# Side-chain replacements in a minibinder for a bacterial mRNA interferase

A protein surface that mixes oily and charged groups poses a chemical problem: covering the oily patches is favorable, but stripping water from the charges beside them has a cost. The site considered here, on a bacterial mRNA interferase, is such a surface, formed by a helix, a short strand and nearby loops.

Target sequence: MQKHSKSYPKRGEIFIADLDPGFGREMRKKRPILVISNNTLNKNSNTLIMVPFSSIVPEFMGPNIVDIENEGLDKRSAIIVDQIRSVDKGRLINKVGNLTSYKLFEVEDALKIVLGLESLV

The starting minibinder, of 64 residues: MSLKEFAEKTEKELRKLAKEVLEAGGTKEEAYKKMRAKSAEAKTPEENIAFFFVKKQVLREVNQ

In silico complex, binder last:
Amino acid sequence: MQKHSKSYPKRGEIFIADLDPGFGREMRKKRPILVISNNTLNKNSNTLIMVPFSSIVPEFMGPNIVDIENEGLDKRSAIIVDQIRSVDKGRLINKVGNLTSYKLFEVEDALKIVLGLESLV
Amino acid sequence: MSLKEFAEKTEKELRKLAKEVLEAGGTKEEAYKKMRAKSAEAKTPEENIAFFFVKKQVLREVNQ
């Protein structure tokens, strides 16, 4: 049997992940997460960086929220980018989809704001 | 220019860019990318946040 497995979580993929246990105001439970780390890290590390989904979409959304709508369904969700977290790959249960490229761009823009990466003069 | 005036000007500009892409047969991804390139002109954190929300609003409204 060959030892090479090329399957690994990729940037933009959505997984169900077990986020328990957590502490304080950290998001917990089994929930969808978006993989946002680059694929070199995703392939070669035991961990990856992700942002979680919430089924609760607030009426007033700050720049830390990216709203997600399912096509043809009334169900809404949101990606909570300030809950960005490094997690062990062992927390991933199964892949459930991919985020569209434009929504991934929105997440990137939200992260730049939340993380203070916009240095403007 | 006030932040209100900035947001109004920005909405007009981004709407034009998005409509041009979509009317030419482009995708939502291409329209967002075009607007994103324009938003790099933000000069303050407040303008950057305004661009973020205006881009989302425009894409929602033109993508009927």
């Amino acid at each position: 049997m060959q030892k090479h497995s090329k399957s690994y979580p990729k940037r933009g993929e959505i997984f169900i992940a077990d986020l328990d246990p957590g502490f304080g105001r950290e998001m917990r439970k089994k929930r969808p997460i978006l993989v946002i780390s680059n694929n070199t890290l995703n392939k070669n590390s035991n961990t990856l960086i992700m942002v979680p989904f919430s089924s609760i979409v607030p009426e007033f959304m700050g720049p830390n929220i990216v709203d997600i709508e399912n096509e043809g369904l009334d169900k809404r969700s949101a990606i909570i980018v300030d809950q960005i977290r490094s997690v062990d790959k062992g927390r991933l249960i199964n892949k459930v989809g991919n985020l569209t490229s434009y929504k991934l761009f929105e997440v990137e823009d939200a992260l730049k704001i939340v993380l203070g990466l916009e240095s403007l003069v | 220019m006030s932040l209100k005036e900035f947001a109004e000007k920005t909405e007009k500009e981004l709407r034009k860019l998005a409509k041009e892409v979509l009317e030419a047969g482009g995708t939502k991804e291409e329209a967002y990318k075009k607007m994103r390139a324009k938003s790099a002109e933000a000069k303050t954190p407040e303008e950057n946040i305004a661009f973020f929300f205006v881009k989302k609003q425009v894409l929602r409204e033109v993508n009927q």

Every structure and binding effect described here is predicted by computation, and none is measured in the laboratory. Each design is made from, and compared with, the reference, meaning the best design so far. The first reference is the starting sequence, which has no reliably predicted position on the target.

## Y32F

Y32F, in the binder's second helix, is predicted to be harmful. It keeps the aromatic ring and removes the hydroxyl. Neither version docks convincingly, so the decline cannot be traced to a contact.

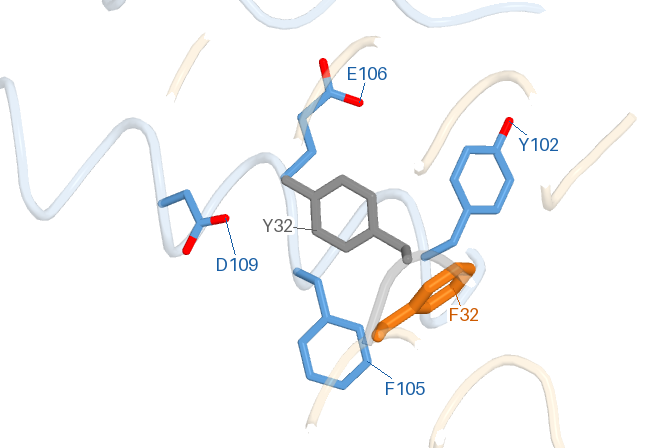
Y32F with target Tyr102, Phe105, Glu106 and Asp109; close-ups show the old side chain in gray, the new one in orange and target residues in blue. Throughout, dashed lines are the polar contacts of just the one model drawn; only those that persist from model to model count as bonds in the text.

## F53W

Enlarging a ring in the binder's third helix with F53W is predicted to be damaging. The binding arrangement remains uncertain and offers no explanation. Phe53 stays.

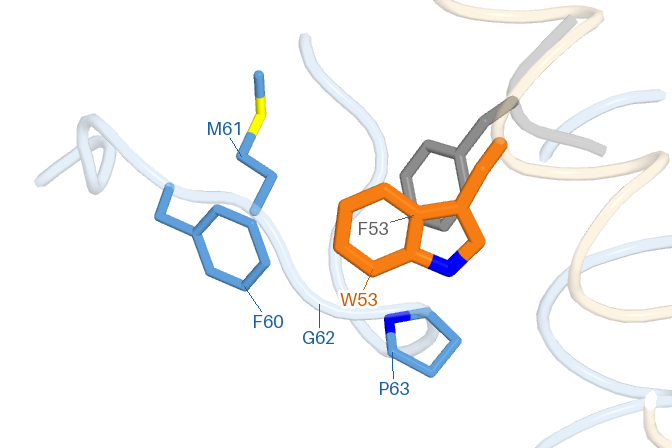
F53W with target Phe60, Met61, Gly62 and Pro63.

## R36M

The prediction for R36M is harmful. A positive side chain in the binder's second helix becomes neutral and oily, but with no dependable model of either complex, the cause is open. The starting sequence remains the reference.

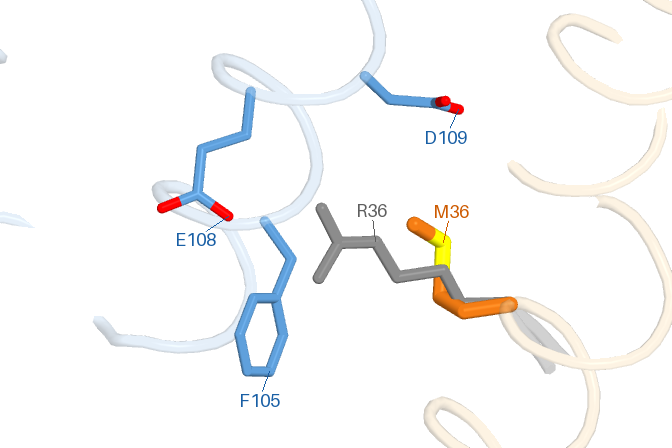
R36M with target Phe105, Glu108 and Asp109.

## L59M

L59M, in the third helix, is predicted to be strongly advantageous. The binder now takes up a defined position, with its Met59 against target Tyr102. Methionine is unbranched and more flexible than leucine, and its sulfur interacts well with aromatic rings, which may let it fit this tyrosine. This design becomes the reference, and its contacts can be followed from here.

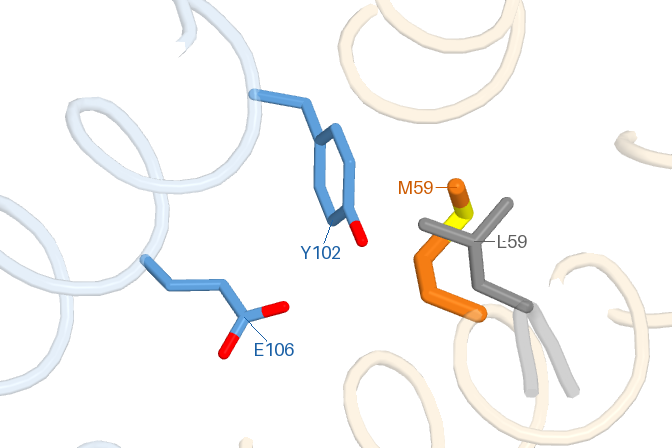
L59M with target Tyr102 and Glu106.

## F52M

F52M, also in the third helix, is predicted to be damaging. Methionine touches the same target residues as the phenylalanine: Pro63, Asp109, Ala110 and Ile113. Meanwhile, binder Lys56 loses its salt bridge to target Asp67 and comes to rest against Glu106. A broad, rigid ring may fill this largely nonpolar patch better than a flexible chain, and Phe52 is retained.

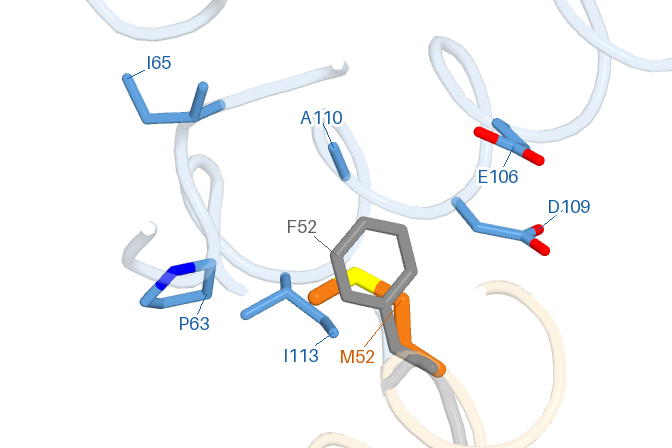
F52M with target Pro63, Ile65, Glu106, Asp109, Ala110 and Ile113.

## K55S

The replacement K55S is predicted to be severely harmful. In the reference, Lys55 on the binder's third helix forms a salt bridge with target Asp109. Serine has neither the charge nor the reach to do so, and the complex is no longer modelled reliably. This ion pair probably helps hold the binder in place.

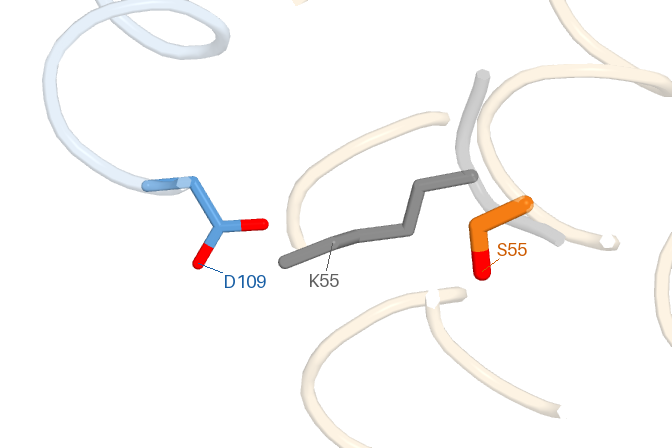
K55S with target Asp109.

## N63L

N63L, near the end of the binder's third helix, is predicted to be tolerated, with essentially no change. Asparagine hydrogen-bonds to target Tyr102, whereas leucine lies against it. Tyrosine offers both a polar hydroxyl and a nonpolar ring, so the contacts may be of similar worth. The reference keeps Asn63.

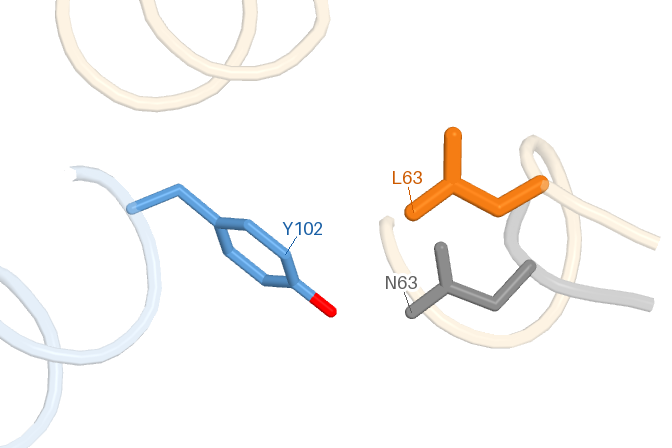
N63L with target Tyr102.

## E29K/A40K

Together, E29K/A40K in the second helix are predicted to be highly advantageous. Binder Glu29 touches target Ser101 and Phe105. Lys29 keeps those contacts, adds Tyr102 and hydrogen-bonds to the backbone of Thr100. Binder position 40 has no persistent contact as either alanine or lysine.

Elsewhere, binder Phe52 and Lys56 both meet target Glu106, Lys56 with a salt bridge, while binder Lys28 leaves Tyr102. Lysine can lay its hydrocarbon stem along aromatic rings and donate a hydrogen bond at its tip, and the added positive charge may suit the acidic target helix. The contacts point toward position 29, but the gain belongs to the pair. Both replacements enter the reference.

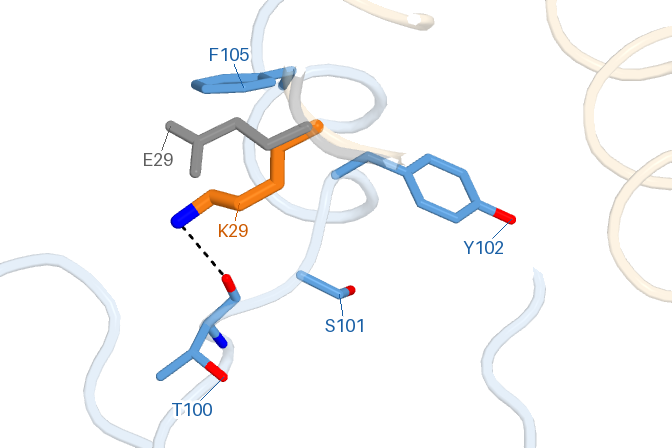
E29K with target Thr100, Ser101, Tyr102 and Phe105.

## K29P

K29P is predicted to be harmful. Proline still touches target Ser101 and Tyr102, but loses Phe105 and the hydrogen bond to Thr100. The salt bridge from binder Lys56 to target Glu106 also disappears. A short ring with no donor seems a poor substitute for lysine's long arm.

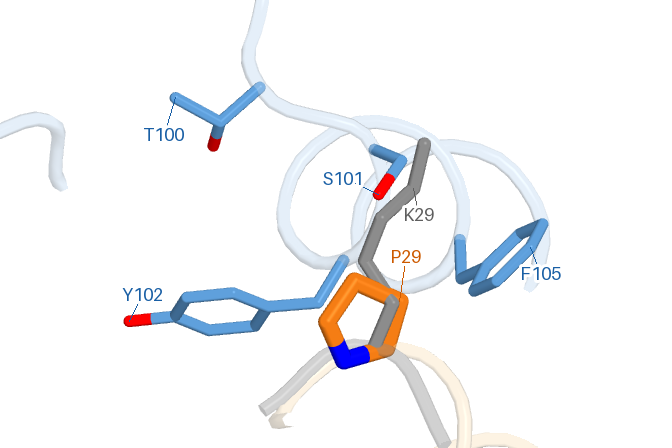
K29P with target Thr100, Ser101, Tyr102 and Phe105.

## F53R/K56W

The combination F53R/K56W is predicted to be very damaging. In the reference, binder Phe53 covers target Gly62 and Pro63, while binder Lys56 pairs with Asp67 and Glu106 and hydrogen-bonds to the Ile65 backbone. The variant has no trustworthy docked arrangement. It puts a charge at a nonpolar contact and a bulky neutral ring between acids, and either could be responsible.

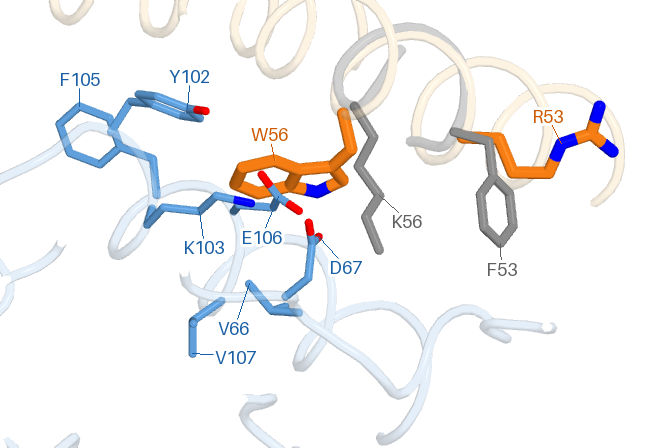
F53R/K56W laid onto the earlier design's pose, with target Val66, Asp67, Tyr102, Lys103, Phe105, Glu106 and Val107.

## F52L

With F52L, the predicted effect is harmful. Leucine keeps target Pro63, Ala110 and Ile113 but no longer reaches Glu106 or Asp109, and binder Lys56 loses its salt bridge to Glu106. New contacts from binder Lys28 to target Tyr102 and binder Asn48 to target Ile113 do not make up the difference. As with methionine, oiliness alone appears insufficient without the ring's breadth.

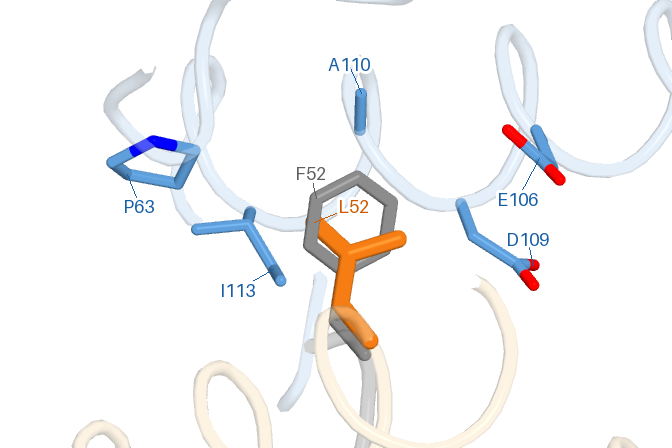
F52L with target Pro63, Glu106, Asp109, Ala110 and Ile113.

## K29E/F53R

K29E/F53R is predicted to be severely damaging. Binder Glu29 touches target Ser101 and Tyr102 but gives up Phe105 and the Thr100 hydrogen bond. Binder Arg53 finds no lasting partner, and binder Lys56 loses its bridges to target Asp67 and Glu106. Binder Lys28 and Ile49 pick up target Tyr102 and Pro63, respectively. Losing the donor at 29 and the ring at 53 may both matter, but their shares cannot be separated.

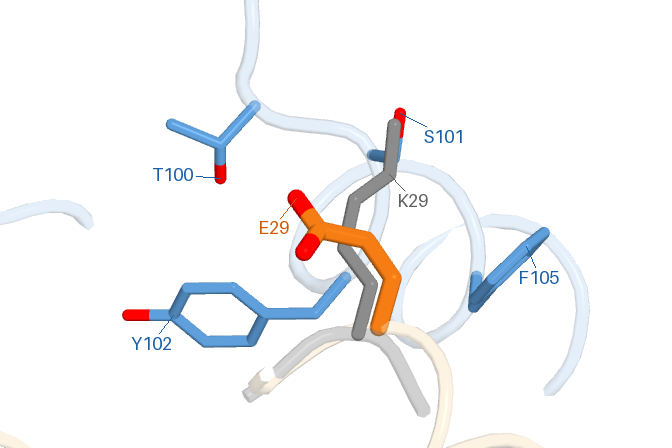
K29E with target Thr100, Ser101, Tyr102 and Phe105.

## R36N/F52L

Pairing the replacements R36N/F52L is predicted to be very harmful. In the reference, binder Arg36 bridges to target Glu108 and Asp109, lies against Phe105 and hydrogen-bonds to its backbone. The variant no longer settles in a credible position. Since F52L alone is less harmful and stays docked in the model, the short, neutral asparagine probably adds to the damage.

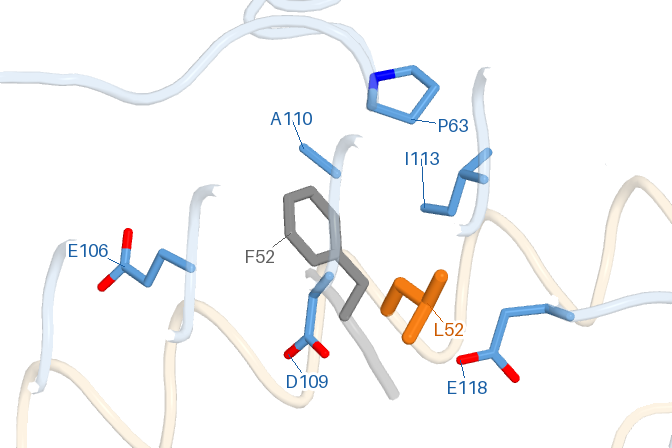
F52L, from the R36N/F52L design, with target Pro63, Glu106, Asp109, Ala110, Ile113 and Glu118.

## K29M

K29M is predicted to be damaging. Methionine keeps target Ser101 and Phe105 but loses Tyr102 and the Thr100 hydrogen bond. Binder Arg36 also loses its bond to the Phe105 backbone and sits near the like charge of target Lys112. Methionine mimics lysine's stem, so the result suggests that the charged tip matters too. Lys29 stays.

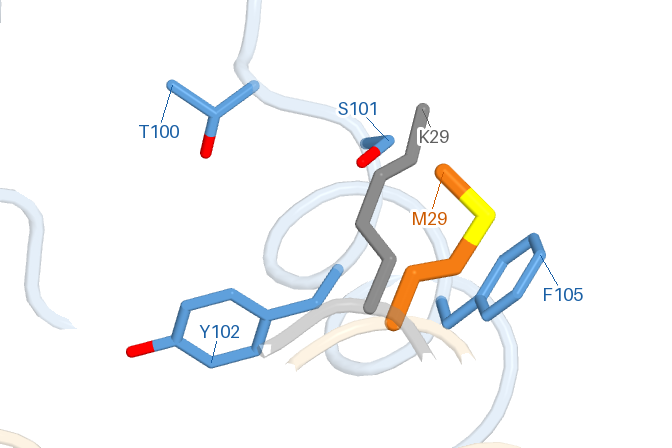
K29M with target Thr100, Ser101, Tyr102 and Phe105.

## K56N

A strongly harmful effect is predicted for K56N. Binder Lys56 links target Asp67, Glu106 and the Ile65 backbone, and with asparagine the docking becomes uncertain. Asparagine can donate hydrogen bonds, but it is probably too short for this gap and cannot balance the acids.

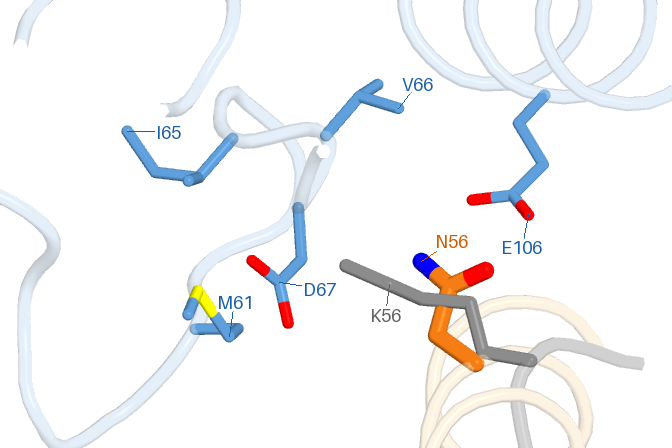
K56N with target Met61, Ile65, Val66, Asp67 and Glu106.

## T44S

T44S, in the loop before the binder's third helix, is predicted to be harmless and brings no clear gain. Threonine has no sustained contact, and serine only grazes target Val121. Removing a methyl group at this fringe seems to matter little, so the reference is unchanged.

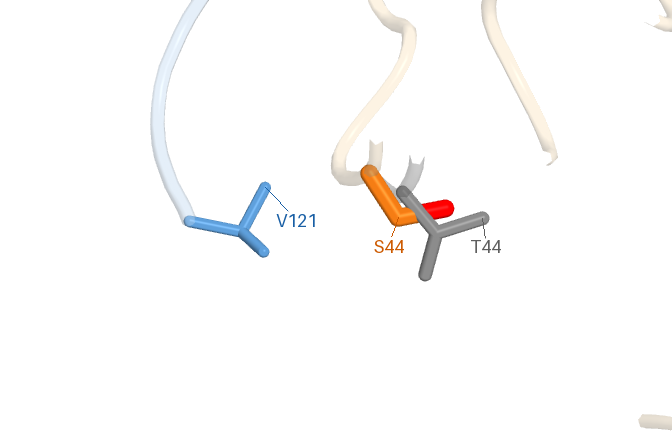
T44S with target Val121.

## K56R

K56R is predicted to be helpful. Binder Arg56 keeps the salt bridge to target Glu106 and the hydrogen bond to the Ile65 backbone. It gives up Asp67, but rests against Met61 and hydrogen-bonds to that backbone too. Arginine preserves the positive charge while spreading its donors over a wider group, which may explain the benefit. The gain comes despite binder Arg60 now lying near the similarly charged target Arg76, and this design becomes the reference.

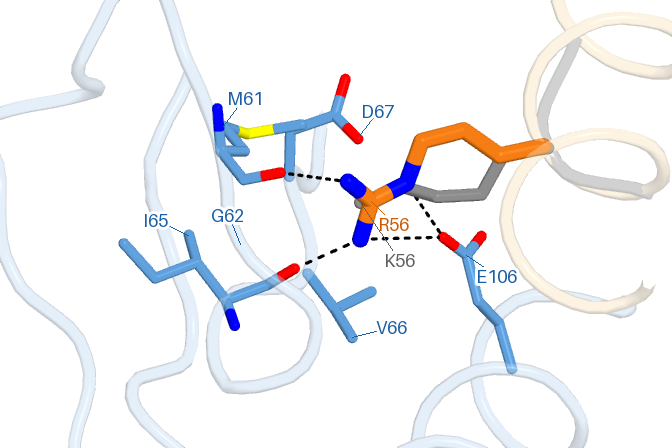
K56R with target Met61, Gly62, Ile65, Val66, Asp67 and Glu106.

## What the target asks of a binder

The best design overall carries E29K/A40K/K56R/L59M. It is predicted to be far better than the start, with a confidently modelled interface.

Final sequence: MSLKEFAEKTEKELRKLAKEVLEAGGTKKEAYKKMRAKSKEAKTPEENIAFFFVKRQVMREVNQ

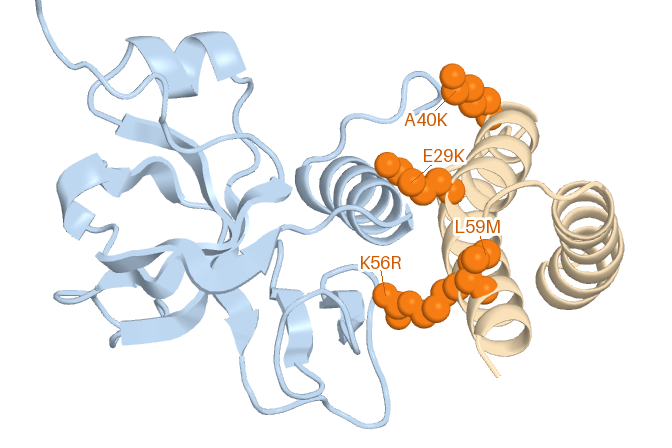
The final complex, with the target in pale blue, the binder in pale orange and side chains that differ from the start as orange spheres.

The predictions favor long, positive side chains facing the target's acids: binder Arg36 toward Glu108 and Asp109, Lys55 toward Asp109, and Arg56 toward Glu106 and the backbone of Met61 and Ile65. Binder position 29 favors lysine, which combines packing with a hydrogen bond to the target's Thr100 backbone.

The nonpolar contacts favor particular shapes. Binder Phe52 spans target Pro63, Ala110 and Ile113, binder Phe53 covers Gly62 and Pro63, and binder Met59 meets Tyr102. In the final model, binder Tyr32 lies against target Tyr102, Phe105 and Glu106 and hydrogen-bonds to Asp109, a plausible reason to keep its hydroxyl.

The predictions argue against short neutral residues at binder positions 55 and 56, and probably 36, against methionine or leucine at 52, proline or methionine at 29, and tryptophan at 53. Arginine at 53 also looks unfavorable, though it appears only in pairs. Binder positions 44 and 63 tolerate the replacements tried, and the separate contribution of Lys40 remains unknown.